# Mutating a minibinder against a bacterial sensory transduction regulator

A glutamate on one of the target's helices is the site's most distinctive residue: the starting minibinder surrounds it with an isoleucine, a lysine, an arginine and a tyrosine. The target is a bacterial sensory transduction regulator family protein, possibly just one domain of it.

Target sequence: MHFEQIRTHLTRAGFHLTVHDENVICIELSLEQGTRHQAIFLSELEDDDGRPFVRVSTAIAPTTGLDARRALAFNWESHVGYLAIGDLDGVPYLQLCENRPAETLDAAELQRLVMEIGGVGDRMERVLSADGDLL

Starting binder: QSLLAIEILMKIIKDPKNFKELMDALKEAKSKINSDNHSPKFVELKFEGKTVRYSLTYLLSKVRRYNPEAKEELDKILQ

A model of the two together, with the target as the first chain:
Amino acid sequence: MHFEQIRTHLTRAGFHLTVHDENVICIELSLEQGTRHQAIFLSELEDDDGRPFVRVSTAIAPTTGLDARRALAFNWESHVGYLAIGDLDGVPYLQLCENRPAETLDAAELQRLVMEIGGVGDRMERVLSADGDLL
Amino acid sequence: QSLLAIEILMKIIKDPKNFKELMDALKEAKSKINSDNHSPKFVELKFEGKTVRYSLTYLLSKVRRYNPEAKEELDKILQ
């Protein structure tokens, strides 16, 4: 999918989108009948050959106080999503991410990926905000 | 020291005095960005003698998530 088509598809699927940066879309994912929200970022990337990729990500928590070794251990066990450090508004955040080549990403898979990253990110955030021993 | 920045934010959001200060800081940050789009897009919050920096985008999302009763006040800030 071209990045411009992503905005149209996600709007038609009922997501609320904003442009966060030139190549970054932010969507507000509404969960549990609108009582919970998760911000999801879609970023356009390119590999060294100019092939387009889409990164779907959500900011879990600022990195202050986090144990990076436990984050790396999470990645080893993870089935969907990897944890990374990435800046959001100039602040380093622990981010849950998943990357796909744009060529193989269709509208149905994009929506499923958004929902999965949102769901896993929501659960990780709940654990970190209630206990802080997870990471 | 094991208190995470997200735990600090949750304590701020759940305490009415600290939450009022958070909302005032969001208003000020948004006002500065509206006046000068090169203004910082983050907010520094103090809690128990510590200063923690948070993304404005992240703060707006977490206020919506953890204090949905503040929606109208938050929407006014975003105007």
């Amino acid at each position: 999918m071209h990045f411009e088509q992503i905005r149209t598809h996600l709007t038609r699927a009922g997501f609320h989108l904003t442009v966060h940066d030139e190549n970054v879309i932010c969507i507000e994912l509404s969960l549990e009948q609108g009582t919970r929200h998760q911000a999801i970022f879609l970023s356009e990337l390119e590999d060294d050959d100019g092939r387009p990729f889409v990164r779907v990500s959500t900011a879990i928590a600022p990195t202050t106080g986090l144990d990076a070794r436990r984050a790396l251990a999470f990645n080893w066990e993870s089935h969907v999503g990897y944890l990374a450090i990435g800046d959001l508004d100039g602040v380093p955040y622990l981010q849950l991410c998943e990357n796909r080549p744009a060529e193989t990403l269709d509208a149905a898979e994009l929506q499923r990926l958004v929902m999965e990253i949102g769901g896993v990110g929501d659960r990780m955030e709940r654990v970190l905000s209630a206990d802080g021993d997870l990471l | 020291q094991s208190l995470l920045a997200i735990e600090i934010l949750m304590k701020i959001i759940k305490d009415p005095k600290n939450f009022k200060e958070l909302m005032d800081a969001l208003k000020e940050a948004k006002s500065k960005i509206n006046s000068d789009n090169h203004s910082p897009k983050f907010v520094e919050l103090k809690f128990e003698g510590k200063t923690v920096r948070y993304s404005l985008t992240y703060l707006l999302s977490k206020v919506r998530r953890y204090n949905p009763e503040a929606k109208e006040e938050l929407d006014k800030i975003l105007q």

All structures and outcomes here are computed by modelling the interface, not measured. Each trial mutates the template, meaning the best design so far, and is compared with it. Mutated residues always belong to the binder.

## Trial 1

Problem: E7, in helix 1, only grazes the target's L128 and S129, while K71, in helix 4, has no stable contact. What follows from E7→Q with K71→R?

Solution: The pair is predicted to strengthen binding and becomes the template. Q7 hydrogen-bonds to the backbone of target L128 and rests against S129 and D131; R71 has no stable contact here. An amide can donate a bond that a carboxylate cannot, which may help, but neither mutation is isolated.

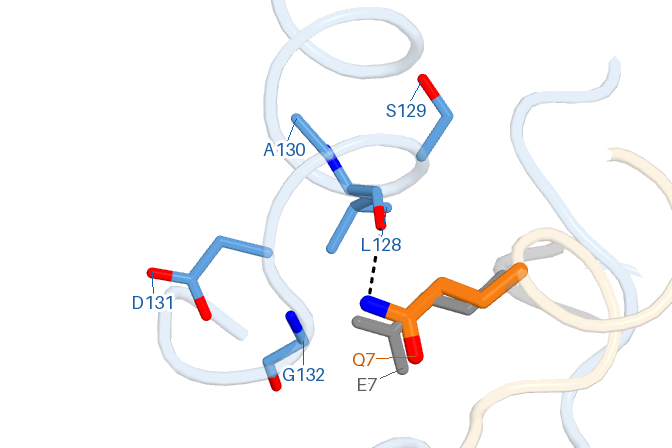
E7→Q beside target residues L128 to G132, with the old side chain gray, the new one orange and the target's residues blue. Dashes in these pictures mark polar contacts in a single prediction; the description keeps to bonds found in a majority of the models.

## Trial 2

Problem: R64, in helix 3, lightly brushes the target's E28. How does R64→H fare?

Solution: The modelled interface deteriorates. H64 lies against target H37, and binder T57 loses contact with target H20. A shorter, mostly neutral side chain probably suits the acidic E28 less well.

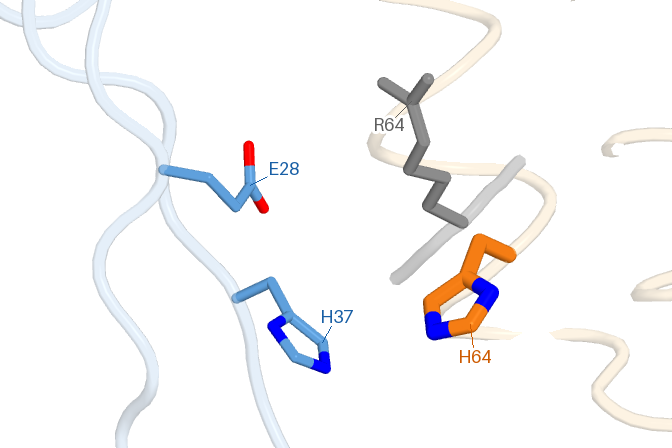
R64→H with target E28 and H37.

## Trial 3

Problem: Y58, in helix 3, lies against target A59, I60, A61, P62 and Y93 and hydrogen-bonds to the I60 backbone. What does Y58→V do?

Solution: The score is essentially unchanged, so the template stays. V58 gives up the hydrogen bond and nestles among target F41, A59, L88 and Y93. This alternative hydrophobic packing may compensate, as may new bonds from binder Q1 and A5.

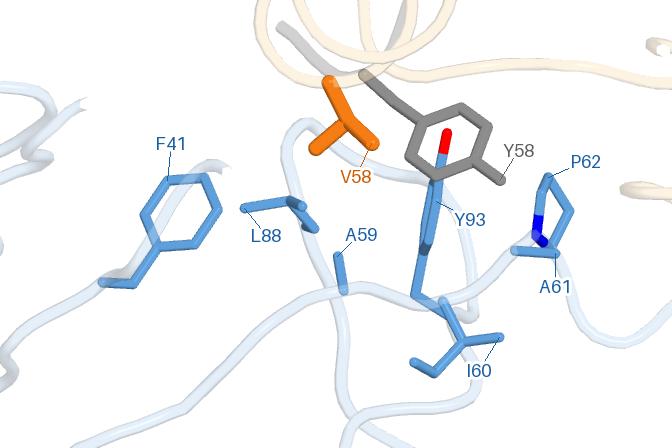
Y58→V with target F41, A59 to P62, L88 and Y93.

## Trial 4

Problem: R53, in strand 2, leans on the target's V91. What is the effect of R53→M?

Solution: It brings a predicted loss. M53 still touches V91, so the contacts do not explain the result. Losing a positive charge in the region of target D89 is one possible cause.

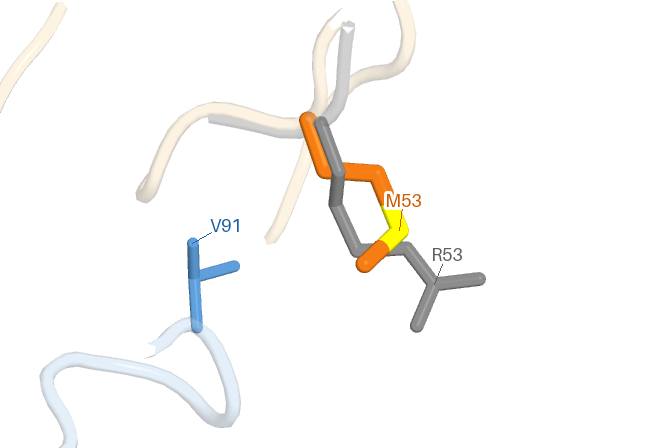
R53→M with target V91.

## Trial 5

Problem: R65, in helix 3, forms salt bridges with target D122 and E125 and a hydrogen bond with Q38, close to the like-charged R36. How does R65→K compare?

Solution: The mutant is superior by the score and becomes the template. K65 keeps those partners, still near R36, and adds packing on target H37 and a hydrogen bond to its backbone. Binder R64 also gains a salt bridge with target E28. The compact ammonium group seems to fit this polar cluster better while preserving the charge.

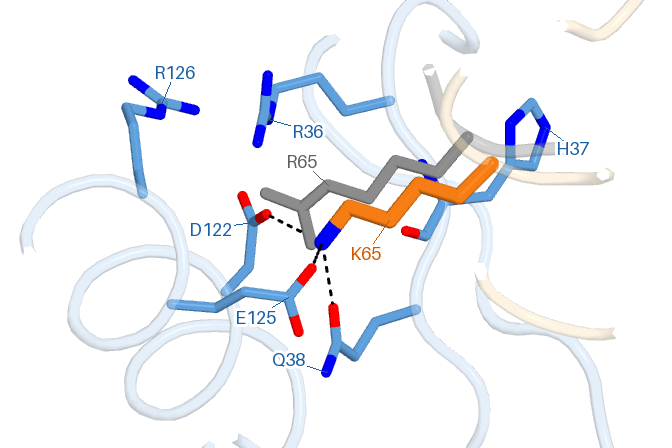
R65→K with target R36, H37, Q38, D122, E125 and R126.

## Trial 6

Problem: I6, in helix 1, touches target A61, E125 and L128, and Y58 covers the A59 to P62 stretch and Y93. What comes of I6→L with Y58→F?

Solution: Predicted binding holds level, and neither is kept. L6 retains target E125 and L128, while F58 retains A59, I60 and Y93 without the hydrogen bond. As with valine, the tyrosine hydroxyl appears dispensable.

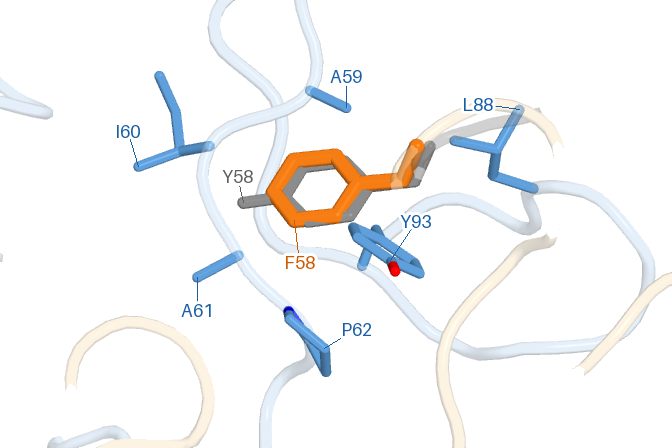
Y58→F with target A59 to P62, L88 and Y93.

## Trial 7

Problem: I6 sits against target A61, E125 and L128, and F42, in strand 1, against V91. What happens with I6→Y and F42→M?

Solution: The design ties with the template, which stays. Y6 additionally reaches target I60 and P62 and hydrogen-bonds to E125; M42 keeps V91. Binder L3 gains packing while L4 and Q7 lose some, so the changes may cancel.

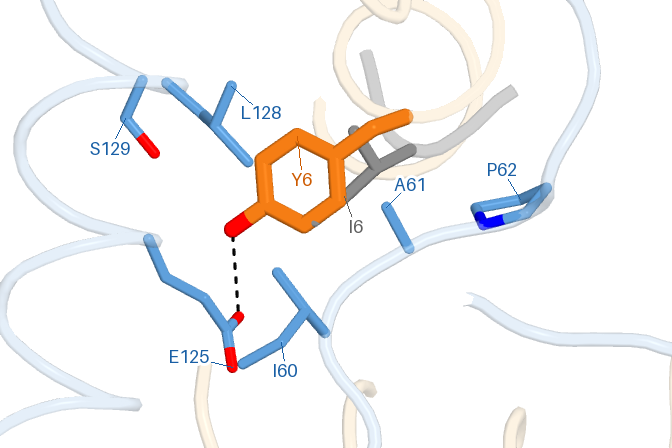
I6→Y with target I60, A61, P62, E125, L128 and S129.

## Trial 8

Problem: Q7 bonds to the target's L128 backbone and touches S129, while Y66, in helix 3, touches and hydrogen-bonds to E125. What do Q7→E and Y66→V do together?

Solution: They are predicted to weaken binding greatly. E7 bonds to the backbone of target G132 instead, V66 has no stable contact, and binder K65 loses its bond to target H37. Either mutation could be responsible, since each removes a hydrogen-bond donor from the target's helix.

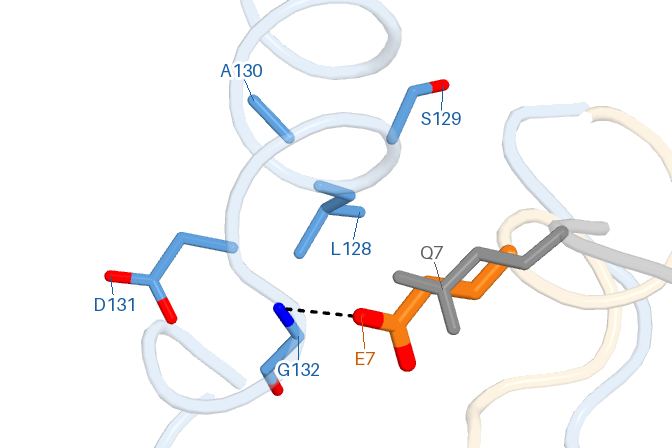
Q7→E with target residues L128 to G132.

## Trial 9

Problem: A70, in helix 4, makes no lasting contact with the target. How does A70→L perform?

Solution: There is no clear predicted change, and it is not adopted. L70 also stays off the target, so its extra bulk presumably has nothing there to bury.

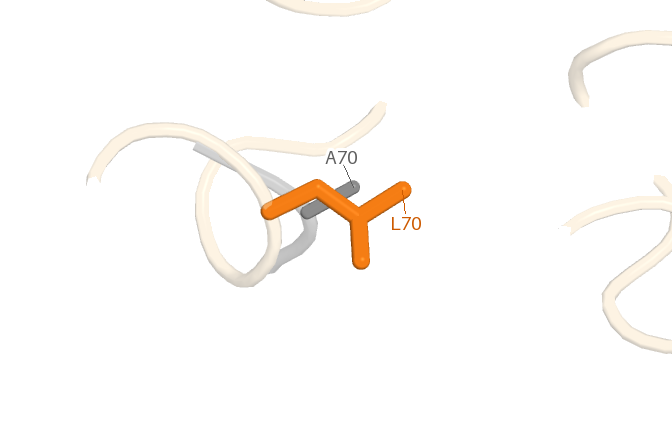
A70→L, with no target residue near enough to draw.

## Trial 10

Problem: K27, in helix 2, lies clear of the target. What is the result of K27→R?

Solution: The modelled interface is about as good as before, and the template stands. R27 finds no partner either, as expected for a charge-preserving swap away from the site.

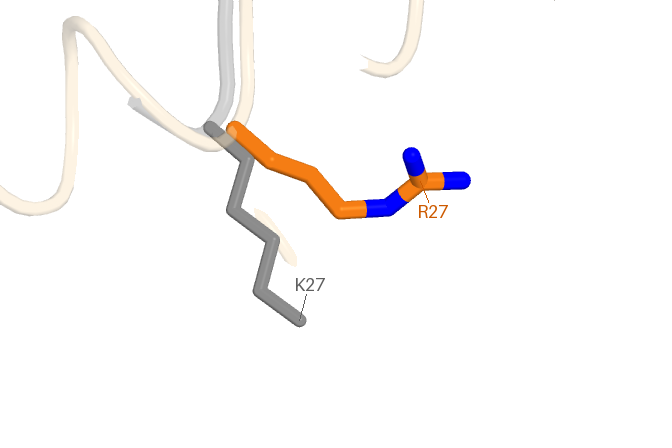
K27→R, with no target residue in range.

## Trial 11

Problem: Q7 engages the target's L128 backbone and S129. Where does Q7→H lead?

Solution: The predicted loss is large. The binder adopts a different pose, with H7 against target A59, L88 and Y93, the patch Y58 occupies in the template. A rigid ring may be unable to reproduce glutamine's flexible reach to the backbone.

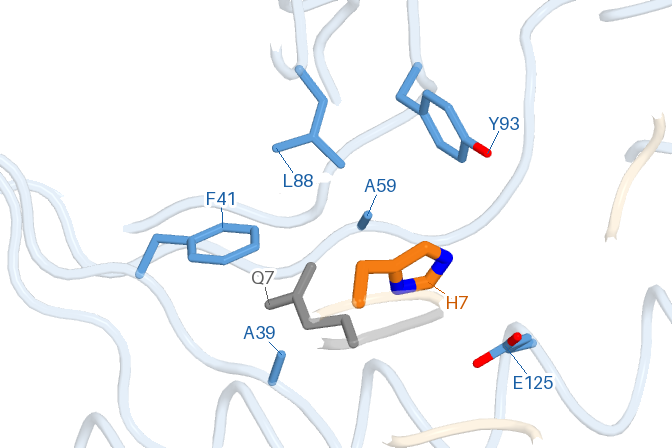
Q7→H, the two binders superimposed, with target A39, F41, A59, L88, Y93 and E125.

## Trial 12

Problem: L56, in helix 3, bonds through its backbone to target D89, and Y58 spans A59 to P62 and Y93. How do L56→I and Y58→I compare?

Solution: By the score it is a draw, so the template remains. I56 only skims D89, and I58 takes up the same partners as valine did: target F41, A59, L88 and Y93. The patch seems to accept several hydrophobic shapes.

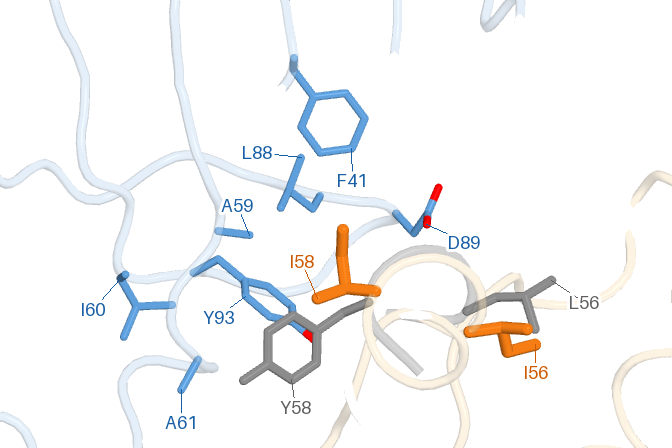
Y58→I and L56→I with target F41, A59, I60, A61, L88, D89 and Y93.

## Trial 13

Problem: S61, in helix 3, just reaches the target's A39. What does S61→Y change?

Solution: Predicted binding is much the same, and the mutation is set aside. Y61 hydrogen-bonds to target T18 and lies against C26 and A39, while binder Y58 loses target A61. There appears to be room for a ring, but no net reward.

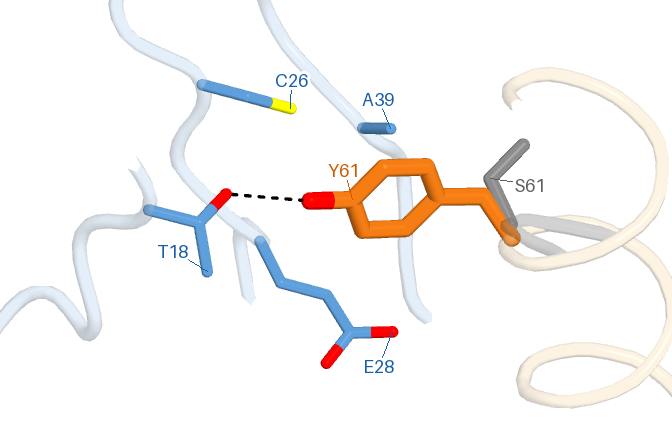
S61→Y with target T18, C26, E28 and A39.

## Trial 14

Problem: S61 grazes target A39, and R71, in the current template, forms a salt bridge with E28 and a hydrogen bond with H37. What follows from S61→G with R71→N?

Solution: The modelled interface deteriorates sharply. Neither new residue holds a contact, and binder R64 loses its bridge to E28 too. Asparagine lacks arginine's charge and reach, and glycine may loosen helix 3; their shares cannot be separated.

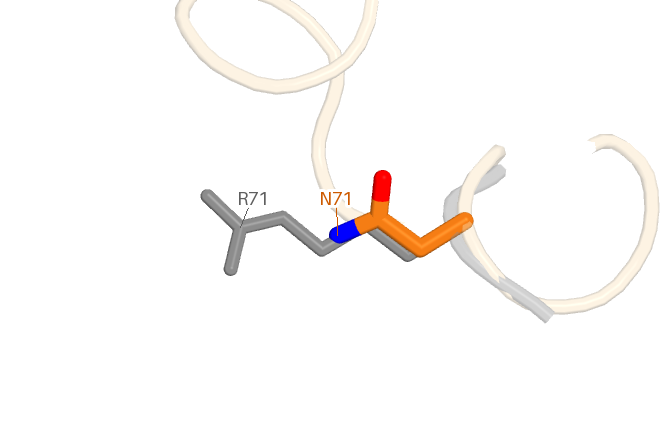
R71→N, the two binders superimposed, with no target residue near enough to draw.

## Trial 15

Problem: Y58 packs along the target's A59 to P62, and K62, in helix 3, rests on E125 and forms a salt bridge with it. How do Y58→F and K62→G fare?

Solution: The pair is far inferior by the score, and no reliable pose emerges from which to read contacts. Because Y58→F was tolerated in trial 6, suspicion falls on K62→G, which removes a charge and may destabilize the helix, though it is not tested alone.

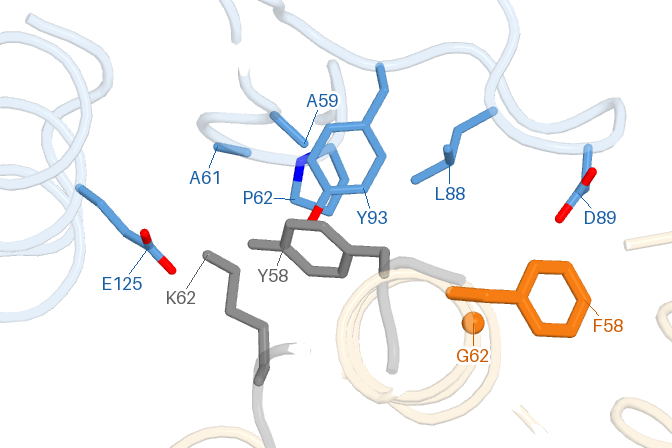
Y58→F and K62→G with target A59, A61, P62, L88, D89, Y93 and E125.

## Trial 16

Problem: R64 now forms a salt bridge with the target's E28. What is the effect of R64→Q?

Solution: Binding is predicted to weaken severely. The pose changes, and Q64 has no stable contact. Together with the histidine result, this suggests the position needs a long, positive side chain.

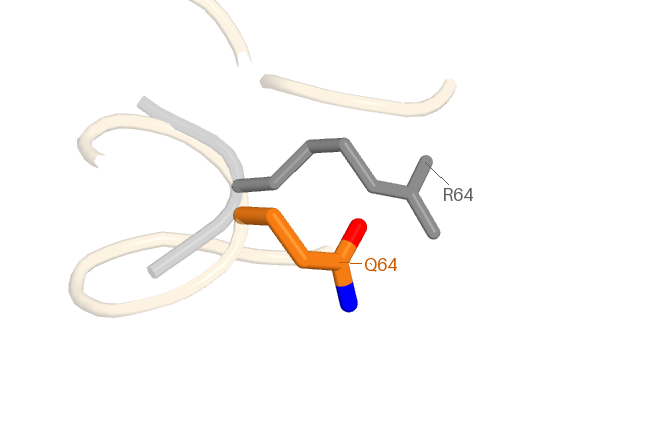
R64→Q, the two binders superimposed, with no target residue in range.

## Trial 17

Problem: K65 links target H37, Q38, D122 and E125, and Y66 bonds to E125. What happens with K65→Y and Y66→K?

Solution: The result is a predicted loss. Y65 lies against target E28 and H37 without the salt bridges, and K66 finds no steady partner. Moving the charge along by one residue apparently fails to replace those bonds, though either mutation may contribute.

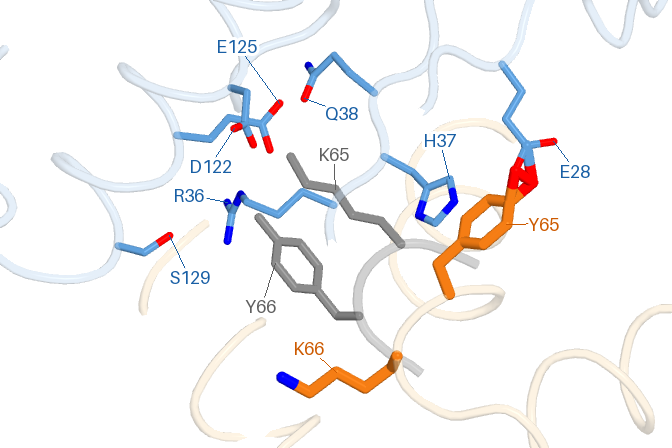
K65→Y and Y66→K with target E28, R36, H37, Q38, D122, E125 and S129.

## Trial 18

Problem: K65 pairs with target D122 and E125 while sitting near the positive R36. How does K65→D perform?

Solution: It is greatly inferior by the score. The binder shifts to another pose, and D65 holds no contact. Repulsion from the target's acidic residues probably outweighs any attraction to R36.

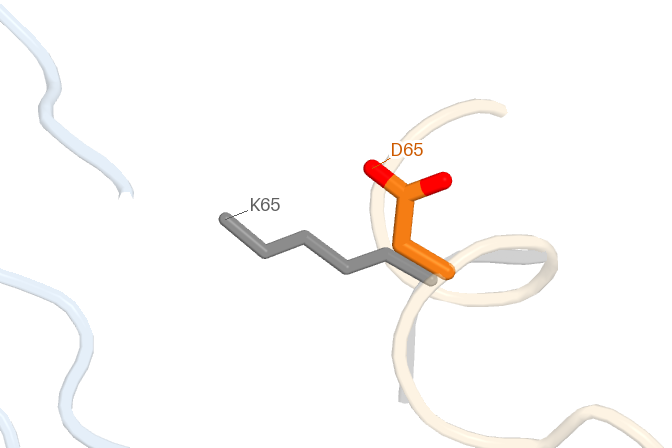
K65→D, the two binders superimposed, with no target residue near enough to draw.

## The best design and what the target wants

The best design comes from trial 5 and carries E7→Q, R65→K and K71→R. Its modelled interface is confident and far superior to the starting one.

Final binder: QSLLAIQILMKIIKDPKNFKELMDALKEAKSKINSDNHSPKFVELKFEGKTVRYSLTYLLSKVRKYNPEAREELDKILQ

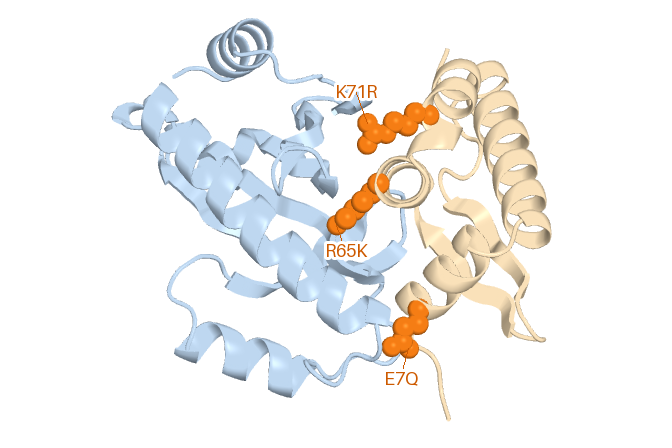
The whole final complex, with the target pale blue, the binder pale orange and side chains that differ from the start as orange spheres.

The predictions favor a positively charged face on the binder's helix 3: K62 toward target E125, R64 toward E28, and lysine rather than arginine at 65, between D122, E125 and Q38. Binder Y66 and R71 add polar contacts to target E125 and E28, although they are only mutated in combination. In helix 1, glutamine is the favored residue at 7, bonding to the target's L128 backbone.

The hydrophobic contacts look more forgiving. Binder position 58 accepts tyrosine, phenylalanine, valine or isoleucine over target A59 and Y93, and position 6 accepts isoleucine, leucine or tyrosine against L128. Arginine is preferred to methionine at 53. Binder S55 and T57 hydrogen-bond to target D89 but are untested.

The predictions argue against an acid at 65, histidine or glutamine at 64, and histidine at 7. Glycine in helix 3 is suspect, on evidence from paired mutations only. Larger side chains at 27, 61 and 70 bring no predicted gain.